Substitutions in a nanobody modelled against a putative pterin-4-alpha-carbinolamine dehydratase

The starting design was a 116-residue nanobody that lay along a strand of its target, a putative pterin-4-alpha-carbinolamine dehydratase, and reached onto a neighbouring helix. All structures and outcomes described here are predictions from a structural model and have not been verified by measurement.

Target sequence: MSELAQERCVACRKSAPRVTSGDVAELKPQIPDWMLYEVGGIPRLERIFRFPDFKTALAFTVRVGDLAEAEEHHPMLVTEWGRVTVMWWTHAINGLHRNDFVMAAKTDQLAAEFAERSHDQMR

Starting nanobody sequence: QVQLVESGGGLVQPGGRLRLSCAASGFTEPINSFQWYRQSPGTERELVAAILLSLGFADYGDSVKGRFTISRDNAKTTVYLEMNSLKPEDTATYYCSAGTATPRYWGRGTQVTVSS

Predicted starting complex, target first:
Amino acid sequence: MSELAQERCVACRKSAPRVTSGDVAELKPQIPDWMLYEVGGIPRLERIFRFPDFKTALAFTVRVGDLAEAEEHHPMLVTEWGRVTVMWWTHAINGLHRNDFVMAAKTDQLAAEFAERSHDQMR
Amino acid sequence: QVQLVESGGGLVQPGGRLRLSCAASGFTEPINSFQWYRQSPGTERELVAAILLSLGFADYGDSVKGRFTISRDNAKTTVYLEMNSLKPEDTATYYCSAGTATPRYWGRGTQVTVSS
């Protein structure tokens, strides 16, 4: 079974279709910790990541930013003392595209790797 | 004339269950979602459950996942929140909310208290 985290984002034009209920049924179980909800009719995927302080939260934010640049698909990020809220949706279509699920999975992988690196440094 | 009226709140012991209802009427615009929020004194309002109508998909906040279920009746005029395995931390005022393209509408809330 191919993992979403290993998939690459594709270019998404304004005419690209939004994910269907069938797509969500296939994709959402692969990112179970992300909440799917909407604001102003625009659905989004959201997850909150927690950290011991602001410096660590900011470092994680930068890593997500680097990921977004590499995939040319960008999130909304809210960084606060001890937490980062990451939100994915596709602005070009005002909704969810497969790319958003791919990026959520990559964000999860990045968070796990970030925790492992921090643990090694604390030896 | 848009109305969202919650009911079903009350006092329940830890481990208990409640079913909240939200009756929706007077809408002339397409509804994009129904969402349940809760708020305890001194805290920010928390989204606990969402059902997105275009996707036919329901989702839940981490603190209630596996314990709460959002649903609608066949006529699609009443939204429910089934709340199981209730904890003292679930004590809050619960608000039903309906999202349209522009405004989000809110009920007046119903109190849920989980206490010995």

Residues are numbered sequentially along each chain, without an antibody numbering scheme. The binder's L47, A50, L52 and D59 covered the target strand from M35 to E38, with D59 also forming a salt bridge to K28 in the target helix. The binder's L55 and F57 rested against target V24 and L36, while its S33, Q35 and R104 made polar contacts with target E38. Each design was made from, and compared with, the best one so far, called the baseline.

Design 1. Predicted affinity following D59R and T100S turned out far lower, and the binder could not be placed reliably. In CDR2, D59 had paired with target K28 and hydrogen-bonded to the backbone of target L36, whereas T100 in CDR3 had only grazed the target's G40–G41 loop. Arginine would set a positive charge beside the lysine, a plausible cause, although the two substitutions were not separated.

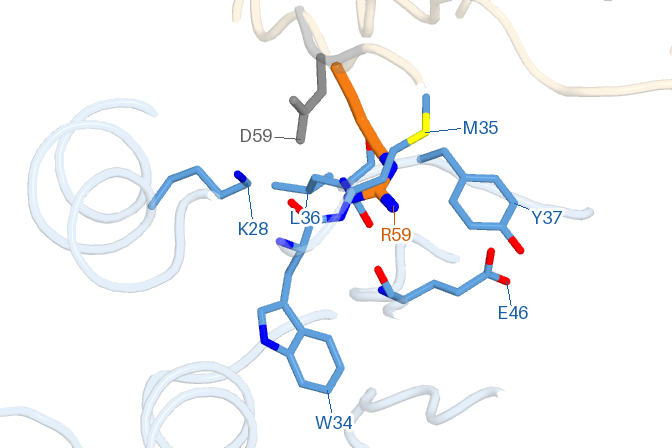
D59R laid onto the baseline pose near target K28, M35 and L36, with the old side chain in gray, the new one in orange and target residues in blue. These views use one predicted model apiece and draw its polar contacts as dashes; the text goes by what most predictions agree on, which may be fewer bonds.

Design 2. The N32H and A101G variant was predicted to lose much of its affinity and had no dependable pose. N32 in CDR1 had rested against target G41, and A101 in CDR3 had brushed target G40. Histidine might have been too bulky beside this loop, or glycine might have loosened CDR3, but these light contacts did not settle the cause.

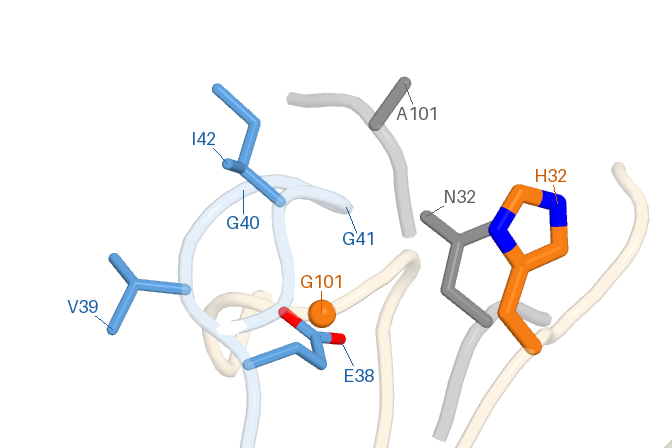
N32H and A101G laid onto the baseline pose beside target E38, G40 and G41.

Design 3. L52F with D59N tended to worsen modelled binding severely, leaving the pose uncertain. L52 in CDR2 had nestled among target L36, Y37, E38 and P43, where a rigid aromatic ring might not fit. Asparagine at 59 kept the size of aspartate but lacked the charge that complemented target K28.

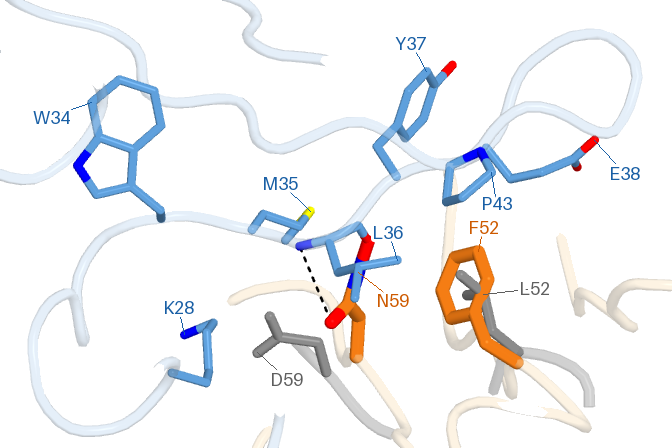
L52F and D59N with target K28, L36, Y37, E38 and P43.

Design 4. The affinity of the N32T and T100Y variant was estimated to be far below that of the baseline, and no trustworthy complex emerged. Both original residues had lain by the target's G40–G41 loop. Threonine branches close to the backbone and tyrosine adds a large ring, so either could have crowded this edge of the site.

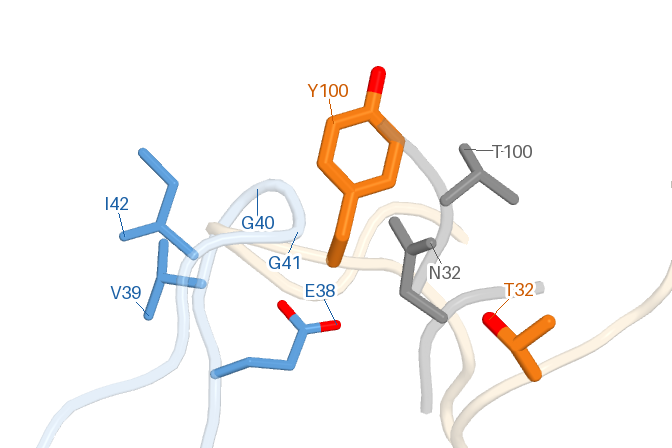
N32T and T100Y laid onto the baseline pose near target V39, G40 and G41.

Design 5. The prediction for F57L with D59N was a large loss of binding, with no settled placement. The ring of F57 in CDR2 had spanned target V24, K28 and L36, and leucine offered less surface to cover them. With D59 also neutralized, both the packing and the charge pairing at target K28 were probably weakened.

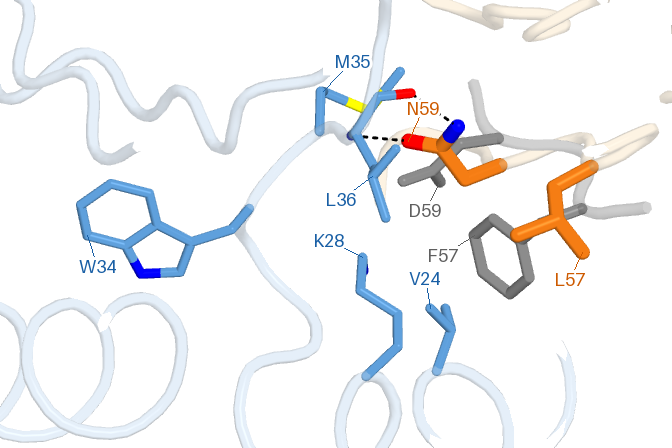
F57L and D59N with target V24, K28 and L36.

Design 6. The A50L and T100I variant was predicted to bind far worse, and its orientation was unresolved. The methyl group of A50 in CDR2 had sat directly against target Y37, so leucine may have held the surfaces apart. Isoleucine meanwhile removed the hydroxyl of T100 near the target's glycine loop, and its share of the loss was unknown.

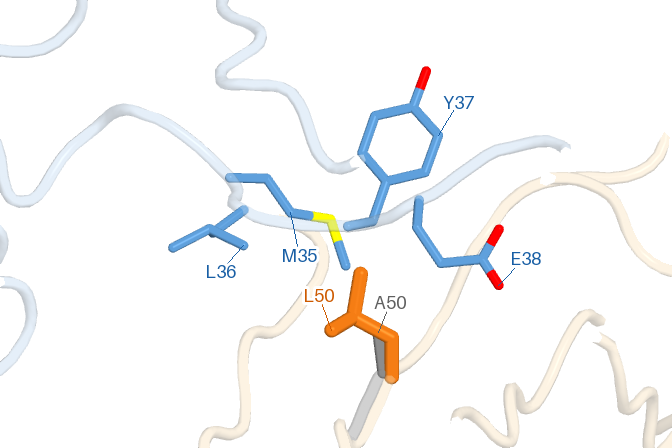
A50L laid onto the baseline pose against target M35, L36, Y37 and E38.

Design 7. Following S33P and D59N, computed affinity fell sharply, and the model found no convincing pose. S33 in CDR1 had donated a hydrogen bond to target E38, which proline cannot do. Every design containing D59N had fared badly, consistent with a need for the salt bridge to target K28, though each had carried a second substitution.

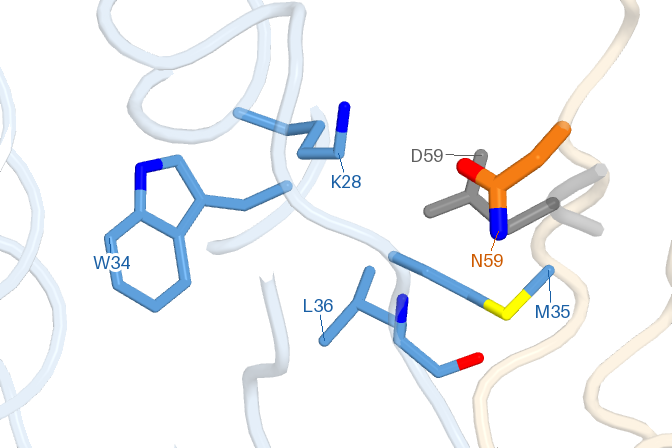
D59N with target K28, W34, M35 and L36.

Design 8. The L52W and L55E variant was expected to lose affinity heavily and could not be docked with confidence. Tryptophan put an even larger ring than phenylalanine into the space by target L36 and P43. Glutamate placed a charge where L55 in CDR2 had touched the nonpolar target residues V19, V24 and L36. Either crowding or an unpaired charge could have been responsible.

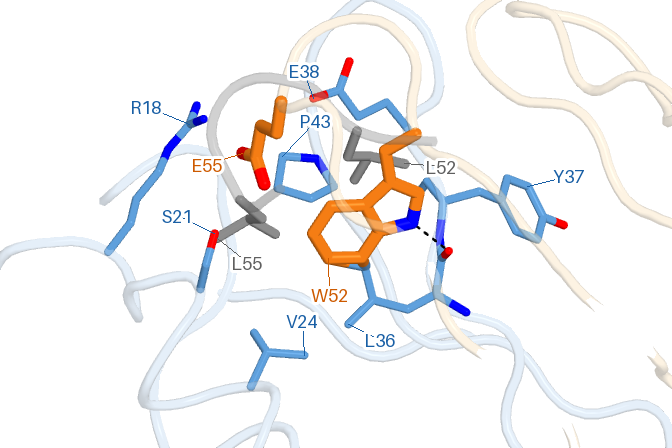
L52W and L55E with target S21, V24, L36, Y37 and P43.

Design 9. L52I with R104D improved predicted binding, and this design became the baseline. I52 still packed against target L36, Y37 and E38, but no longer against P43. In CDR3, R104 had formed a salt bridge with target E38; D104 instead lay against target V39 and hydrogen-bonded to the backbone of G40, while the binder's N32 gained a hydrogen bond to E38. The binder's L55 shifted from target V19 to T20, its D59 lost packing on target L36, and its framework E44 came near the like-charged target E80. The new hydrogen bonds may have outweighed the lost salt bridge, but neither substitution could be credited alone.

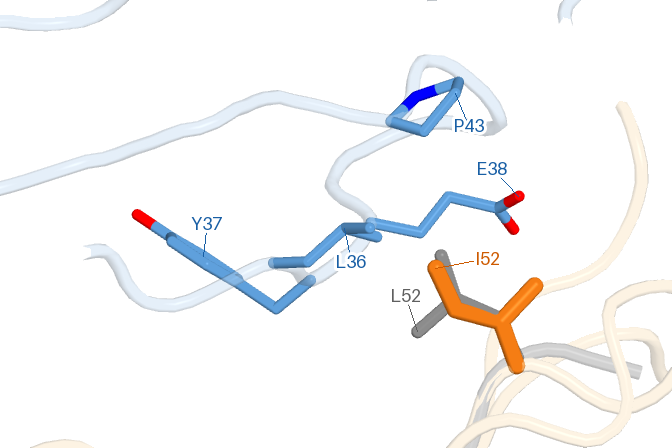
L52I with target L36, Y37, E38 and P43.

Design 10. For Q35L with D59G, affinity was estimated to be much lower than that of the baseline. Q35 in CDR1 had only light contact with target E38 in this baseline, and leucine packed against target Y37 instead. Glycine at 59 gave up the salt bridge to target K28 and the hydrogen bond to the L36 backbone, and the binder's N32 and S33 lost their hydrogen bonds to target E38. The added nonpolar contact apparently could not replace these polar ones.

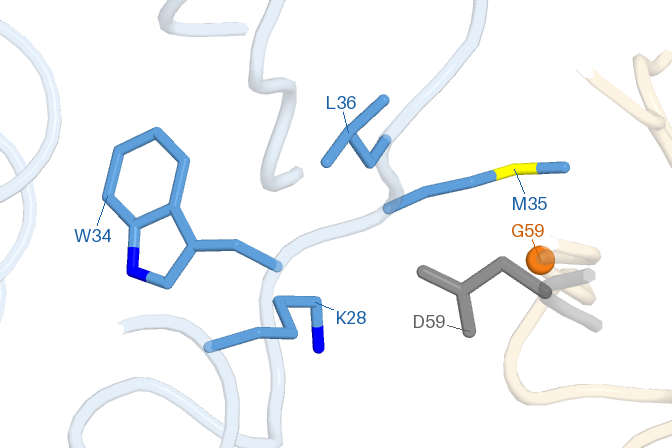
D59G with target K28, W34, M35 and L36.

Design 11. Q35Y with A50V gave a large predicted loss of binding. Y35 packed against target Y37 and hydrogen-bonded to the backbone of E38, and V50 touched Y37 as alanine had. However, the binder's N32 lost its hydrogen bond to target E38, and its S33 no longer packed there. Larger side chains meeting at the same tyrosine may have displaced CDR1.

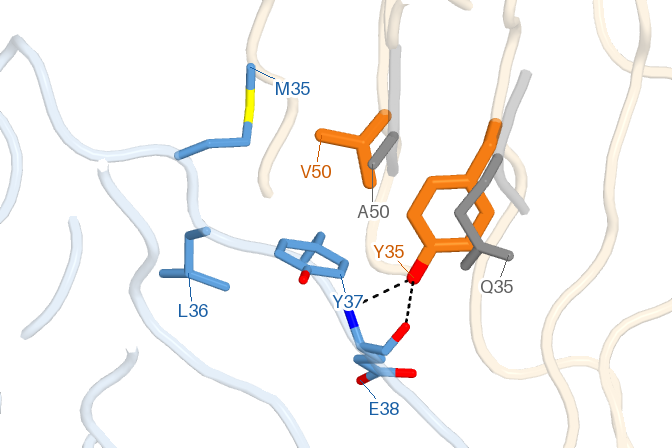
Q35Y and A50V with target L36, Y37 and E38.

Design 12. With F57M and D104N, the modelled interface bound worse, and the binder adopted a different pose. M57 lay against target M76, away from the V24, K28 and L36 patch that phenylalanine had covered. N104 hydrogen-bonded to target E38, in place of the aspartate's contacts with V39 and G40. The ring, the charge or both may have helped to hold the earlier orientation.

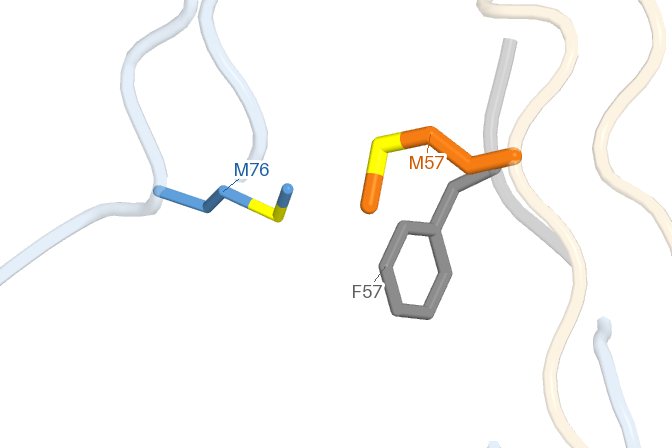
F57M near target M76, with the baseline binder laid onto the variant's pose.

Design 13. Predicted affinity after L55R and D104I turned out far lower, with no reliable arrangement of the chains. L55 had packed against target T20 and V24, and arginine, like glutamate earlier, brought a charge to this largely nonpolar spot. Isoleucine at 104 had no polar side-chain group to bond with the backbone of target G40.

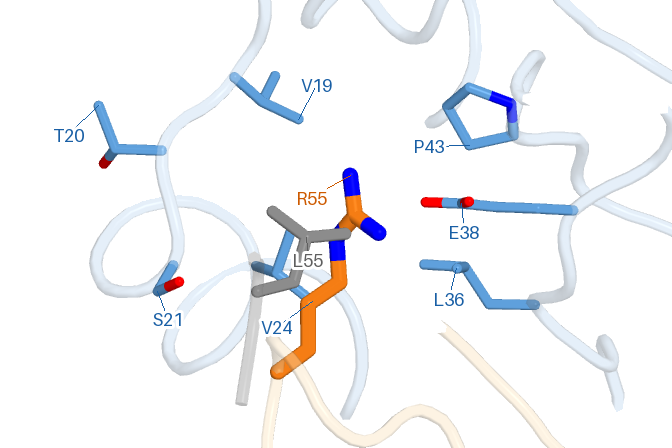
L55R with target V19, T20, V24 and L36.

Design 14. The Q35K and F57W variant was predicted to gain affinity and replaced the baseline. K35 hydrogen-bonded to the backbone of target E38, which glutamine had only skimmed, and brought a positive charge near that acidic residue. W57 kept the contacts with target V24, K28 and L36, using a broader ring. Both changes suited their surroundings, and their contributions were not separated.

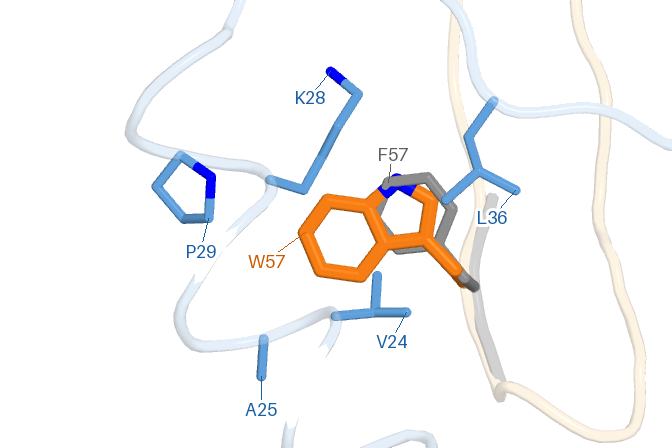
F57W with target V24, A25, K28, P29 and L36.

Design 15. S33P with D104S greatly worsened expected binding and left no credible pose. S33 had lain against target E38, and proline would remove its hydroxyl and constrain the CDR1 backbone. Serine at 104 was shorter than aspartate and uncharged, and may have been a poorer partner for the backbone of target G40.

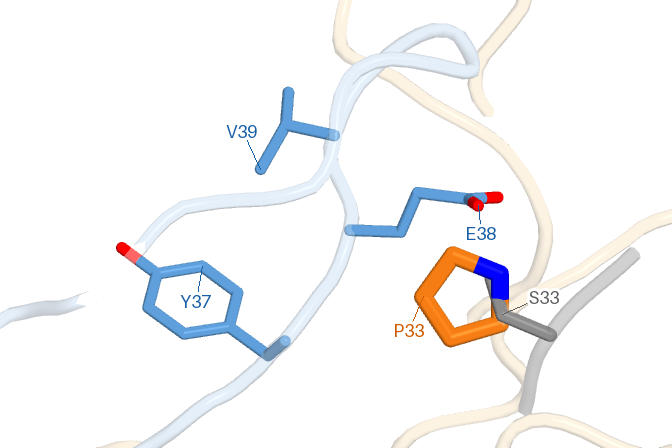
S33P laid onto the baseline pose beside target Y37, E38 and V39.

Design 16. The affinity of the A101Y and D104S variant was estimated to be far below the baseline's, and its placement was again indeterminate. A101 had just reached target G40, where tyrosine might find little room. D104S again altered the side chain bonded to that glycine, so the loss could not be assigned to the ring alone.

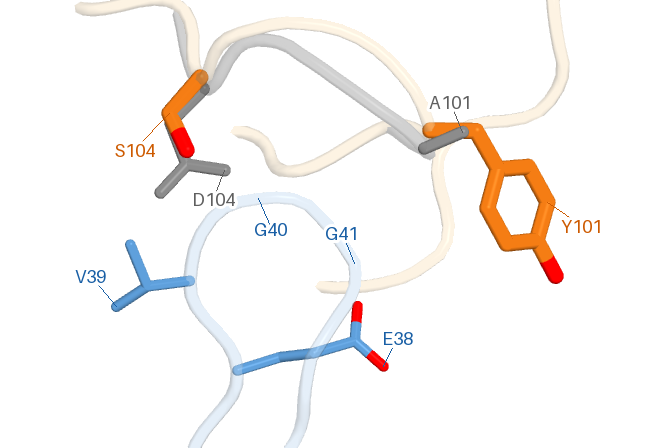
A101Y and D104S laid onto the baseline pose near target V39, G40 and G41.

Design 17. The prediction for G56D with A101G was a gain in binding, and both were carried forward. In CDR2, G56 had made no steady target contact, and D56 only brushed target S21. G101 formed a backbone-to-backbone hydrogen bond with target G41, perhaps because removing the methyl group let the loops approach. A101G had also been part of the loss in design 2, so its effect may have depended on the accompanying residues.

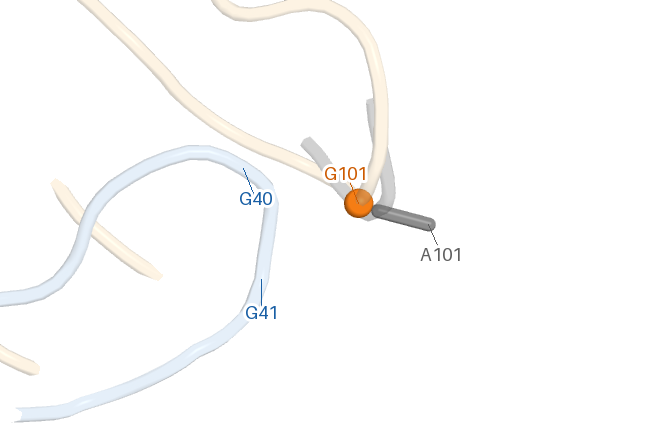
A101G with target G40 and G41.

Design 18. The S54T and D59E variant was modelled as binding far worse. At position 54 in CDR2, threonine grazed target S21 as serine had. E59 kept the contacts with target M35 and the L36 backbone but lost the salt bridge to K28, suggesting that length mattered as well as charge. The binder's K35 traded its backbone hydrogen bond at target E38 for a salt bridge, its N32 lost its bond to E38, and its L55 gained packing on target L36 and P43.

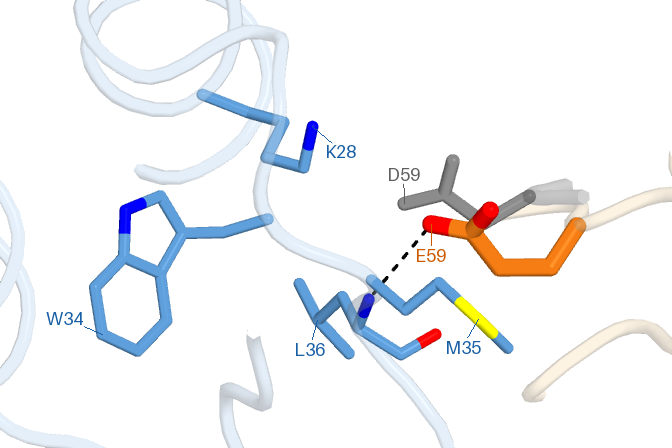
D59E with target K28, W34, M35 and L36.

Design 17 was the best overall and was predicted to bind far better than the starting design, with a confidently modelled interface. It carried Q35K, L52I, G56D, F57W, A101G and R104D. In this complex, the binder's W57 also reached target P29, its T102 hydrogen-bonded to the backbone of target G40, and its E44 formed a salt bridge with target R83.

Final nanobody sequence: QVQLVESGGGLVQPGGRLRLSCAASGFTEPINSFKWYRQSPGTERELVAAIILSLDWADYGDSVKGRFTISRDNAKTTVYLEMNSLKPEDTATYYCSAGTGTPDYWGRGTQVTVSS

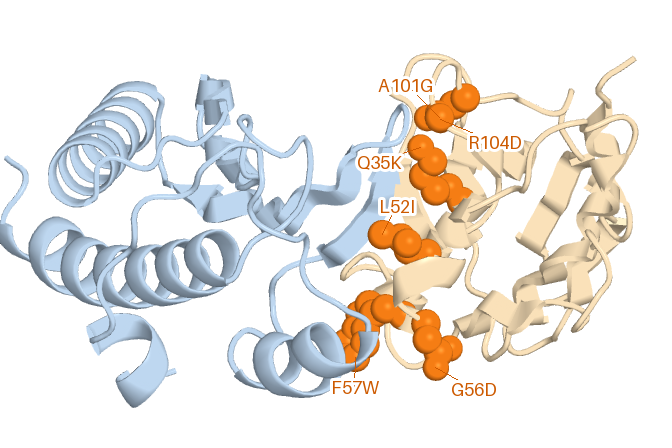
The whole final complex, with the target in pale blue, the binder in pale orange and side chains that differ from the start as orange spheres.

Because substitutions were always paired, the preferences at single positions remained inferences. Along the target's M35–E38 strand, the predictions favored a close nonpolar fit from the binder's L47, a small residue at 50 and an aliphatic one at 52. Against the target helix and the adjoining T20, they favored leucine at 55, a broad aromatic ring at 57 and aspartate at 59 to pair with K28. Target E38 was best served by hydrogen-bond donors at binder positions 32, 33 and 35, and the target's V39–G41 stretch by glycine at 101 and aspartate at 104. The predictions disfavored designs with added bulk at 50, rings at 52, 100 or 101, a charge at 55, proline at 33, or any tested replacement of D59 or D104.